# Minibinder variants against a Rhodothermus marinus DNA polymerase beta domain protein

The target was the DNA polymerase beta domain protein region from Rhodothermus marinus.

Target sequence: MGTDELTPEQLRAHLQQIGPRFPALQAVYLFGSVAEGRARPDSDVDLALVGPAEALRARYLALLQALVEAGLERADPVLLEEADMVLTLEALRPNCLLYARPDFDVGSYFSRTIRRCWDELKYLKPFRRTLQQYFLKPGSDGTP

Starting binder sequence: PSKEEIYDALMEKSEELAAFQQRILDRLFEQNPGGEELKRIRKIGRSIAKFLQKIKDALDAWLEASQ

Predicted complex (target, then binder):
């Protein structure tokens, strides 16, 4: 089965069965080409894992084995706690939740995380412009 | 030894291999890898998971075919 044939609904069913086996897994989001409806047969299935990175890493192979057992050989789970803000925004932008641990307030997590990343990006834009002016001054960096 | 006893022993060895491979992944993650190295580690993990699943499927098929 090619990745282009997978739907978020099928993935959600798989992750609902798999997720409870991993107590540290707070939530899973789908992103990338599958979430955007543009997957090719050889595309990866990009999964964003919410939870403590150290605990999730300790079970990373077990999680991959569960995904492969379900037929998801191209699953590519990334740990959001270790991701930079650009990747985090990319992962959450589709807002495509596949799984949430019952006691996890996923709505609050999503809102706080998106706002934090967005605020950091807005804050950096003026700083970026200042750095561009610095590098445009004659002789200040010595190179074109 | 019965076929079931052989199957159980081989499955146990497969689980020991998986545990060993997880420890290797732990070491790779602990080196605080960059974005490209993280991608490589994830690809290694995926390859290992597919291999372990092939072993499991082969053992299951062997057990079922001879019963």
């Amino acid at each position: 089965m090619g990745t282009d044939e997978l739907t978020p609904e099928q993935l959600r069913a798989h992750l609902q069965q798999i997720g409870p086996r991993f107590p540290a897994l707070q939530a899973v989001y789908l992103f990338g080409s599958v979430a955007e409806g543009r997957a090719r047969p050889d595309s990866d299935v990009d999964l964003a894992l919410v939870g403590p990175a150290e605990a999730l890493r300790a079970r990373y192979l077990a999680l991959l084995q569960a995904l492969v057992e379900a037929g998801l050989e191209r699953a590519d789970p990334v740990l959001l706690e270790e991701a930079d803000m650009v990747l985090t925004l990319e992962a959450l932008r589709p807002n495509c939740l596949l799984y949430a641990r019952p006691d996890f307030d996923v709505g609050s997590y999503f809102s706080r995380t998106i706002r934090r990343c967005w605020d950091e990006l807005k804050y950096l834009k003026p700083f970026r412009r200042t750095l561009q002016q610095y590098f445009l001054k004659p002789g200040s960096d010595g190179t074109p | 030894p019965s076929k079931e006893e052989i199957y159980d022993a081989l499955m146990e060895k497969s689980e020991e291999l998986a545990a060993f491979q997880q420890r290797i992944l732990d070491r790779l993650f602990e080196q605080n890898p960059g974005g490209e190295e993280l991608k490589r580690i994830r690809k290694i993990g995926r390859s290992i998971a597919k291999f372990l699943q092939k072993i499991k499927d082969a053992l299951d098929a062997w057990l079922e075919a001879s019963q």

All structures and binding effects were computed predictions, and none was measured.

1. The first mutant changed Q to F at position 22, which was predicted to make the binder worse at holding the target than the starting design, the initial reference. From the binder's first helix, Q22 had hydrogen-bonded to the target backbone at R57, Y60 and L61 and rested against target A58 and L61. The mutant could not be placed confidently, possibly because phenylalanine cannot supply those bonds.

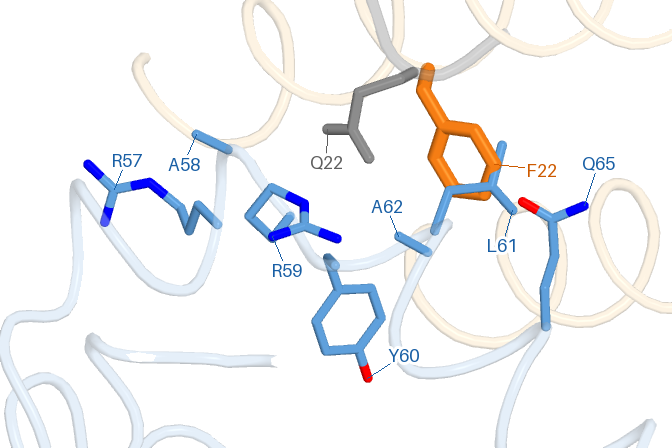
Q to F at position 22, overlaid on the reference pose, with the old side chain gray, the new one orange and target residues, including R57, Y60 and L61, blue. Throughout, dashed lines are the polar contacts of just the one model drawn; only those that persist from model to model count as bonds in the text.

2. With L to I at position 59 and W to F at position 62, the target was expected to be held more weakly. Neither second-helix residue had made steady contact with the target, and the mutant had no reliable pose, so the contacts did not explain the loss.

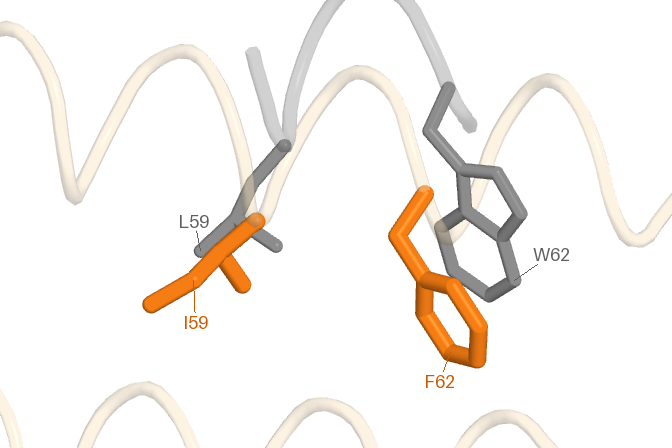
L to I at position 59 and W to F at position 62, with no target residue near enough to draw.

3. Carrying L to F at position 38 and R to K at position 46, the binder was predicted to bind worse than the reference. In the second helix, L38 had only grazed target E82, whereas R46 had formed a salt bridge with target D44, hydrogen-bonded to the A75 backbone and lain against E73 and R74. The mutant's placement was uncertain. Lysine keeps the charge but lacks arginine's broad hydrogen-bonding group, although either mutation could have been responsible.

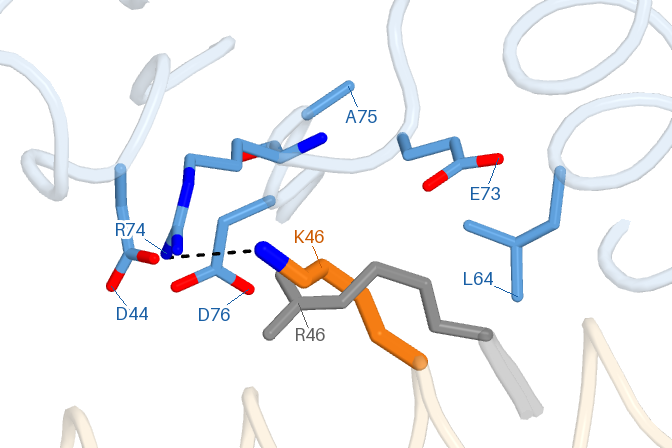
R to K at position 46, with target residues including D44, E73, R74 and A75.

4. Introducing F to I at position 29 lowered predicted binding. The F29 ring, on the first helix, had leaned against R57 and Y60 in a target helix. No dependable pose emerged, but the shorter, branched isoleucine may have been unable to cover those flat side-chain groups.

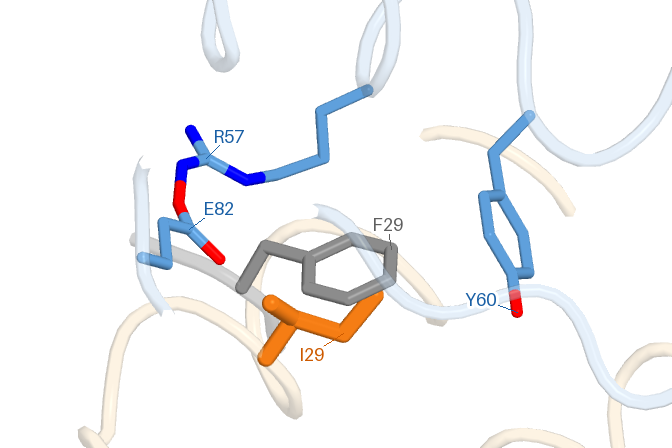
F to I at position 29, beside target R57, Y60 and E82.

5. For the mutant with K to Y at position 50, predicted binding was about unchanged, and the reference stayed. Binder K50 had touched target V68 and E73, while tyrosine touched only E73. The larger ring apparently offered no net advantage where the target's helix gave way to a loop.

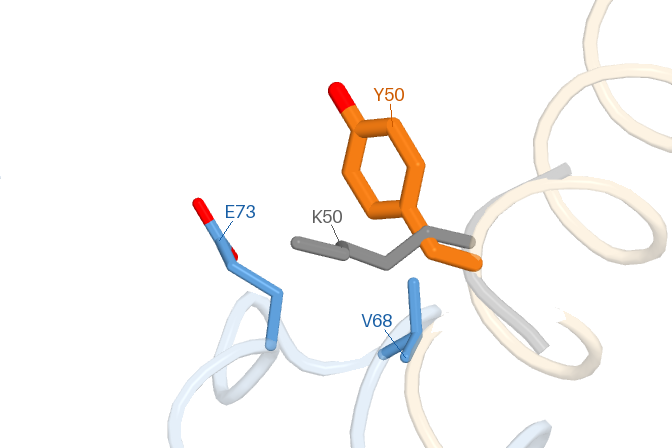
K to Y at position 50, beside target V68 and E73.

6. According to the prediction, R to E at position 23 with F to M at position 29 weakened the binder's hold. Binder R23 had no steady target contact, and the mutant had no trustworthy placement. Losing the ring against target R57 and Y60 was a plausible cause, though an effect of the charge reversal could not be excluded.

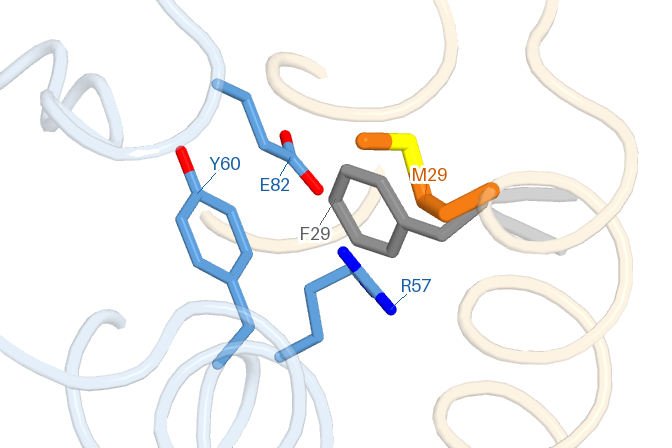
F to M at position 29, overlaid on the reference pose near target R57, Y60 and E82.

7. With I to F at position 48 and Q to K at position 53, the target was expected to be held far more tightly, and this mutant became the reference. Binder F48 kept the contact with target L61, while K53 kept target V68 but lost E69. Binder Q21 replaced Q22 in nestling against target L61, and binder L38 settled against target E82. A larger hydrophobic face may have covered L61 better, and a positive charge may have suited the acidic surface near V68, but neither mutation was tested alone.

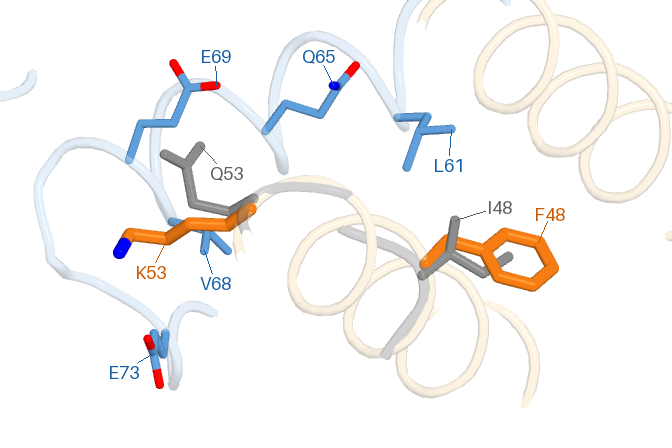
I to F at position 48 and Q to K at position 53, with target L61, Q65, V68, E69 and E73.

8. Carrying K to L at position 50, the binder was predicted to bind better and became the new reference. Leucine met the same target residues as lysine, V68 and E73. A compact aliphatic group probably suited the valine and the glutamate's carbon stem better than lysine or tyrosine had.

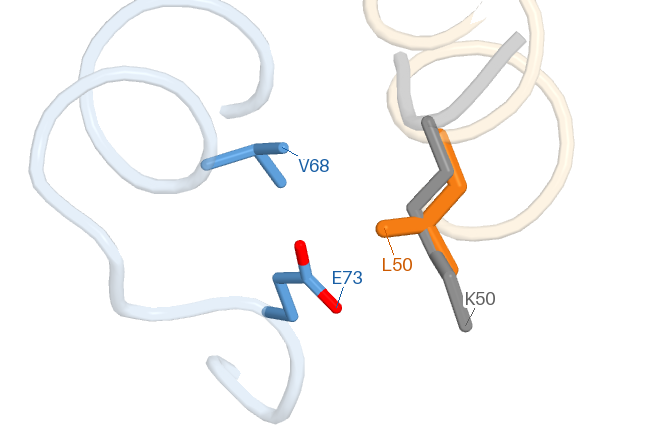
K to L at position 50, beside target V68 and E73.

9. Introducing K to M at position 56 sharply lowered predicted binding. Binder K56, on the second helix, had only brushed target E69, and the mutant could not be positioned reliably. Lost charge attraction may have contributed, but so light a contact did not explain so large a drop.

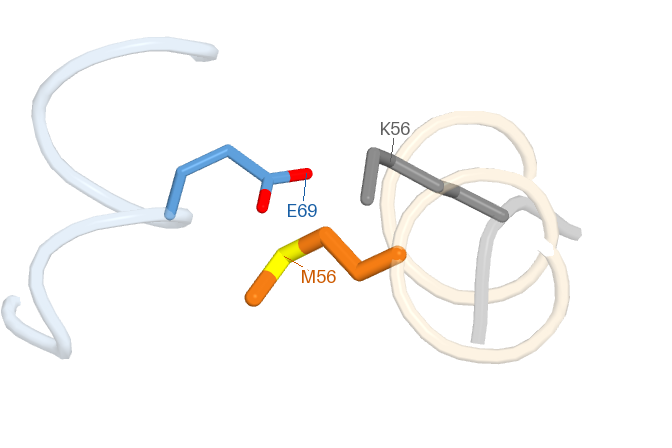
K to M at position 56, overlaid on the reference pose near target E69.

10. When F to I at position 29 was made in the current reference, predicted binding deteriorated greatly. Binder F29 had still lain against target R57 and Y60, and isoleucine again left the pose uncertain. The gains on the second helix apparently did not make the ring dispensable.

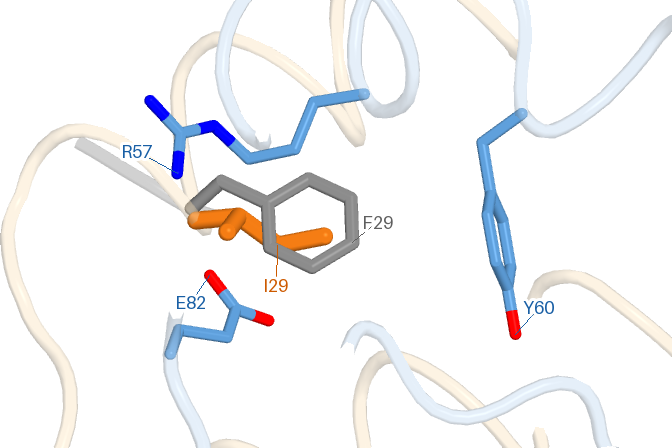
F to I at position 29, overlaid on the reference pose near target R57, Y60 and E82.

11. According to the prediction, L to H at position 38 left the binder about as good at holding the target, and it was not retained. Histidine replaced packing against target E82 with a hydrogen bond. Binder R42 shifted its packing from target D76 to Y60, and binder R46 gained a hydrogen bond to the target's A75 backbone. The new bonds may merely have offset lost packing and the cost of shedding water.

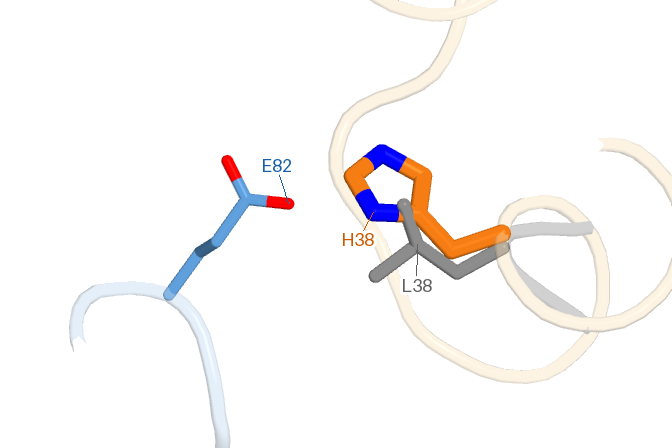
L to H at position 38, beside target E82.

12. With L to I at position 50, the target was expected to be held about equally tightly, so the reference kept leucine. Isoleucine preserved the contacts with target V68 and E73, suggesting that either aliphatic shape fitted. Added contacts from binder A49 to target V68 and from binder K53 to target E69 brought no clear benefit.

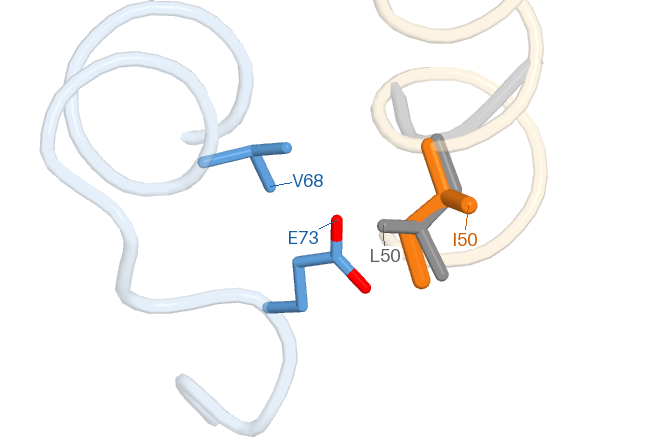
L to I at position 50, beside target V68 and E73.

13. Carrying R to L at position 42, the binder was predicted to bind far worse than the reference. R42 had reached from the second helix to a target strand, forming a salt bridge with D76 and touching V78. Leucine instead met target Y60 through packing and a backbone hydrogen bond, while binder F29 lost target Y60 and binder F48 lost target L61. New salt bridges from binder K43 to target D44 and D76 did not compensate, suggesting that arginine's reach and charge helped seat the whole interface.

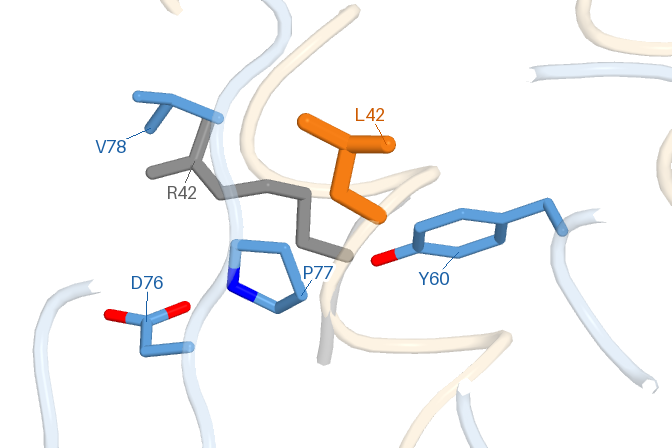
R to L at position 42, with target Y60, D76, P77 and V78.

14. Introducing F to N at position 29 and K to L at position 56 greatly reduced predicted binding. The mutant lacked both the ring against target R57 and Y60 and the charge near target E69, and its binding geometry was unresolved. Other single mutations at each position had already fared badly, so both could have contributed.

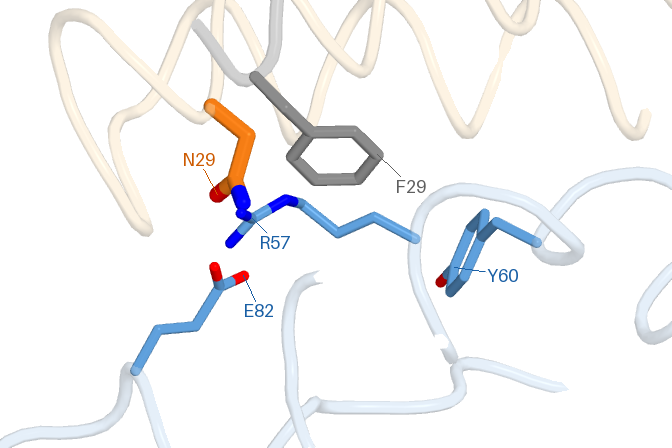
F to N at position 29, overlaid on the reference pose near target R57, Y60 and E82.

15. For the mutant with F to W at position 29, predicted binding improved, making it the reference. Tryptophan retained the contacts with target R57 and Y60 and added a hydrogen bond to target E82, although binder R42 lost its packing against target D76. The indole probably helped by combining a broad aromatic face with an NH donor.

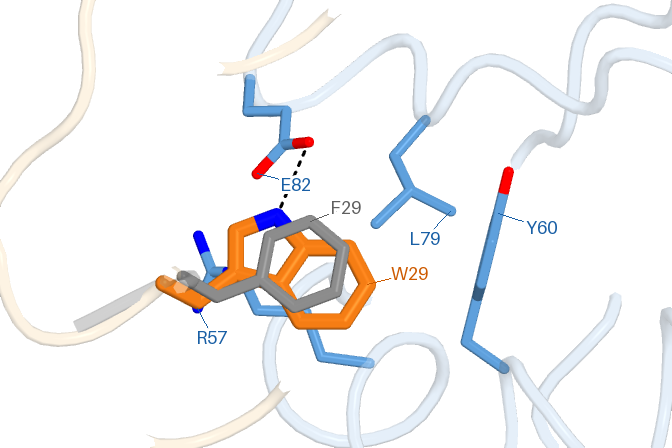
F to W at position 29, with target R57, Y60, L79 and E82.

16. According to the prediction, A to E at position 49 made the binder far worse at holding the target. The methyl group of binder A49 had sat against L64 and Q65 on the target helix. The mutant yielded no convincing pose; glutamate was probably too large for that space, or too costly to bury.

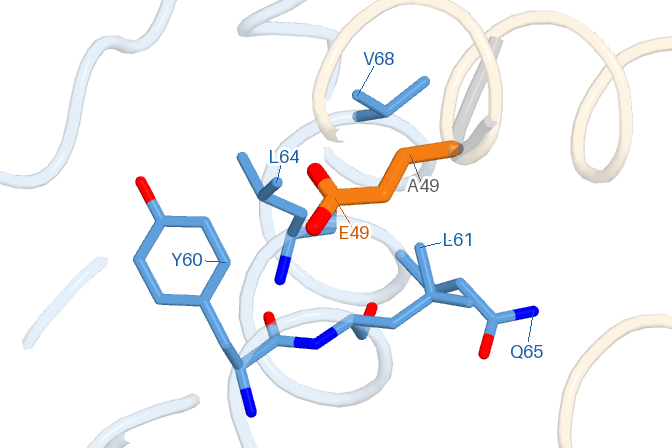
A to E at position 49, overlaid on the reference pose with target residues including L61, L64, Q65 and V68.

17. With Q to I at position 22 and L to G at position 52, the target was expected to be held more weakly. Isoleucine touched target L61 but lost glutamine's hydrogen bonds to the R57 and L61 backbone. Glycine gave up leucine's contacts with target L61 and Q65 and may also have loosened the second helix. The two effects could not be separated.

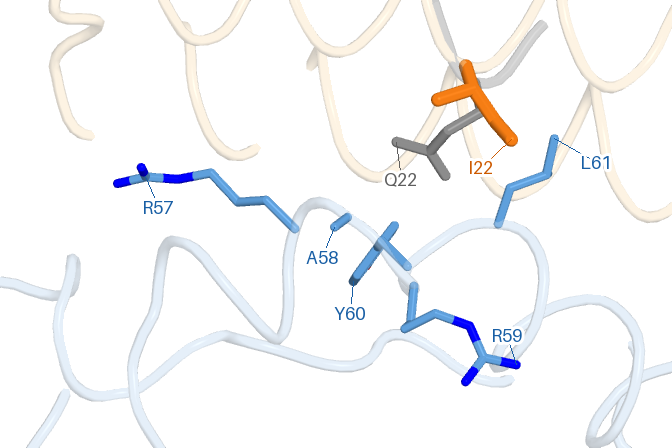
Q to I at position 22, with target R57, A58, R59, Y60 and L61.

The best design overall was mutant 15, which had a confidently modelled interface and was predicted to bind far better than the start. It carried F to W at position 29, I to F at position 48, K to L at position 50 and Q to K at position 53.

Final binder sequence: PSKEEIYDALMEKSEELAAFQQRILDRLWEQNPGGEELKRIRKIGRSFALFLKKIKDALDAWLEASQ

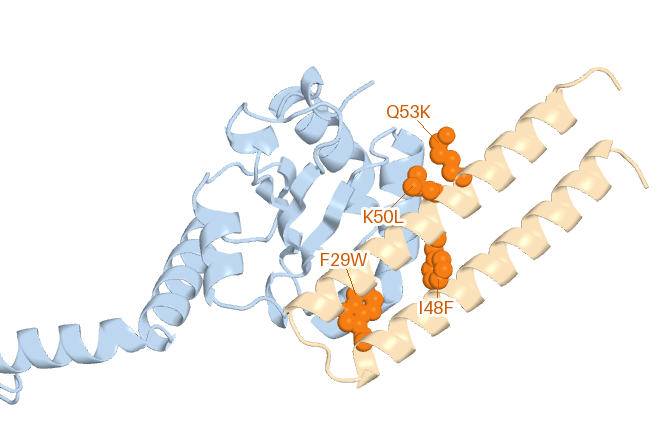
The final complex, with the target pale blue, the binder pale orange and side chains that differ from the start as orange spheres.

On the binder's first helix, the predictions favored an aromatic residue at position 29 against target R57 and Y60, preferably tryptophan, which also bonded to target E82. They favored glutamine at position 22 for its hydrogen bonds to the target backbone.

On the second helix, they favored a nonpolar face over target L61, L64, Q65 and V68, built from binder F48, a small A49, leucine or isoleucine at position 50, and L52. Positive side chains flanked it: in the final model, binder R42, R46 and K53 formed salt bridges with target D76, D44 and E73, respectively. The support for F48 and K53 applied only to the pair, and position 38 accepted leucine or histidine.

The changes to avoid, by the largest predicted losses, were giving up the ring at binder position 29, replacing R42 or K56 with an uncharged hydrophobic residue, and putting glutamate at position 49.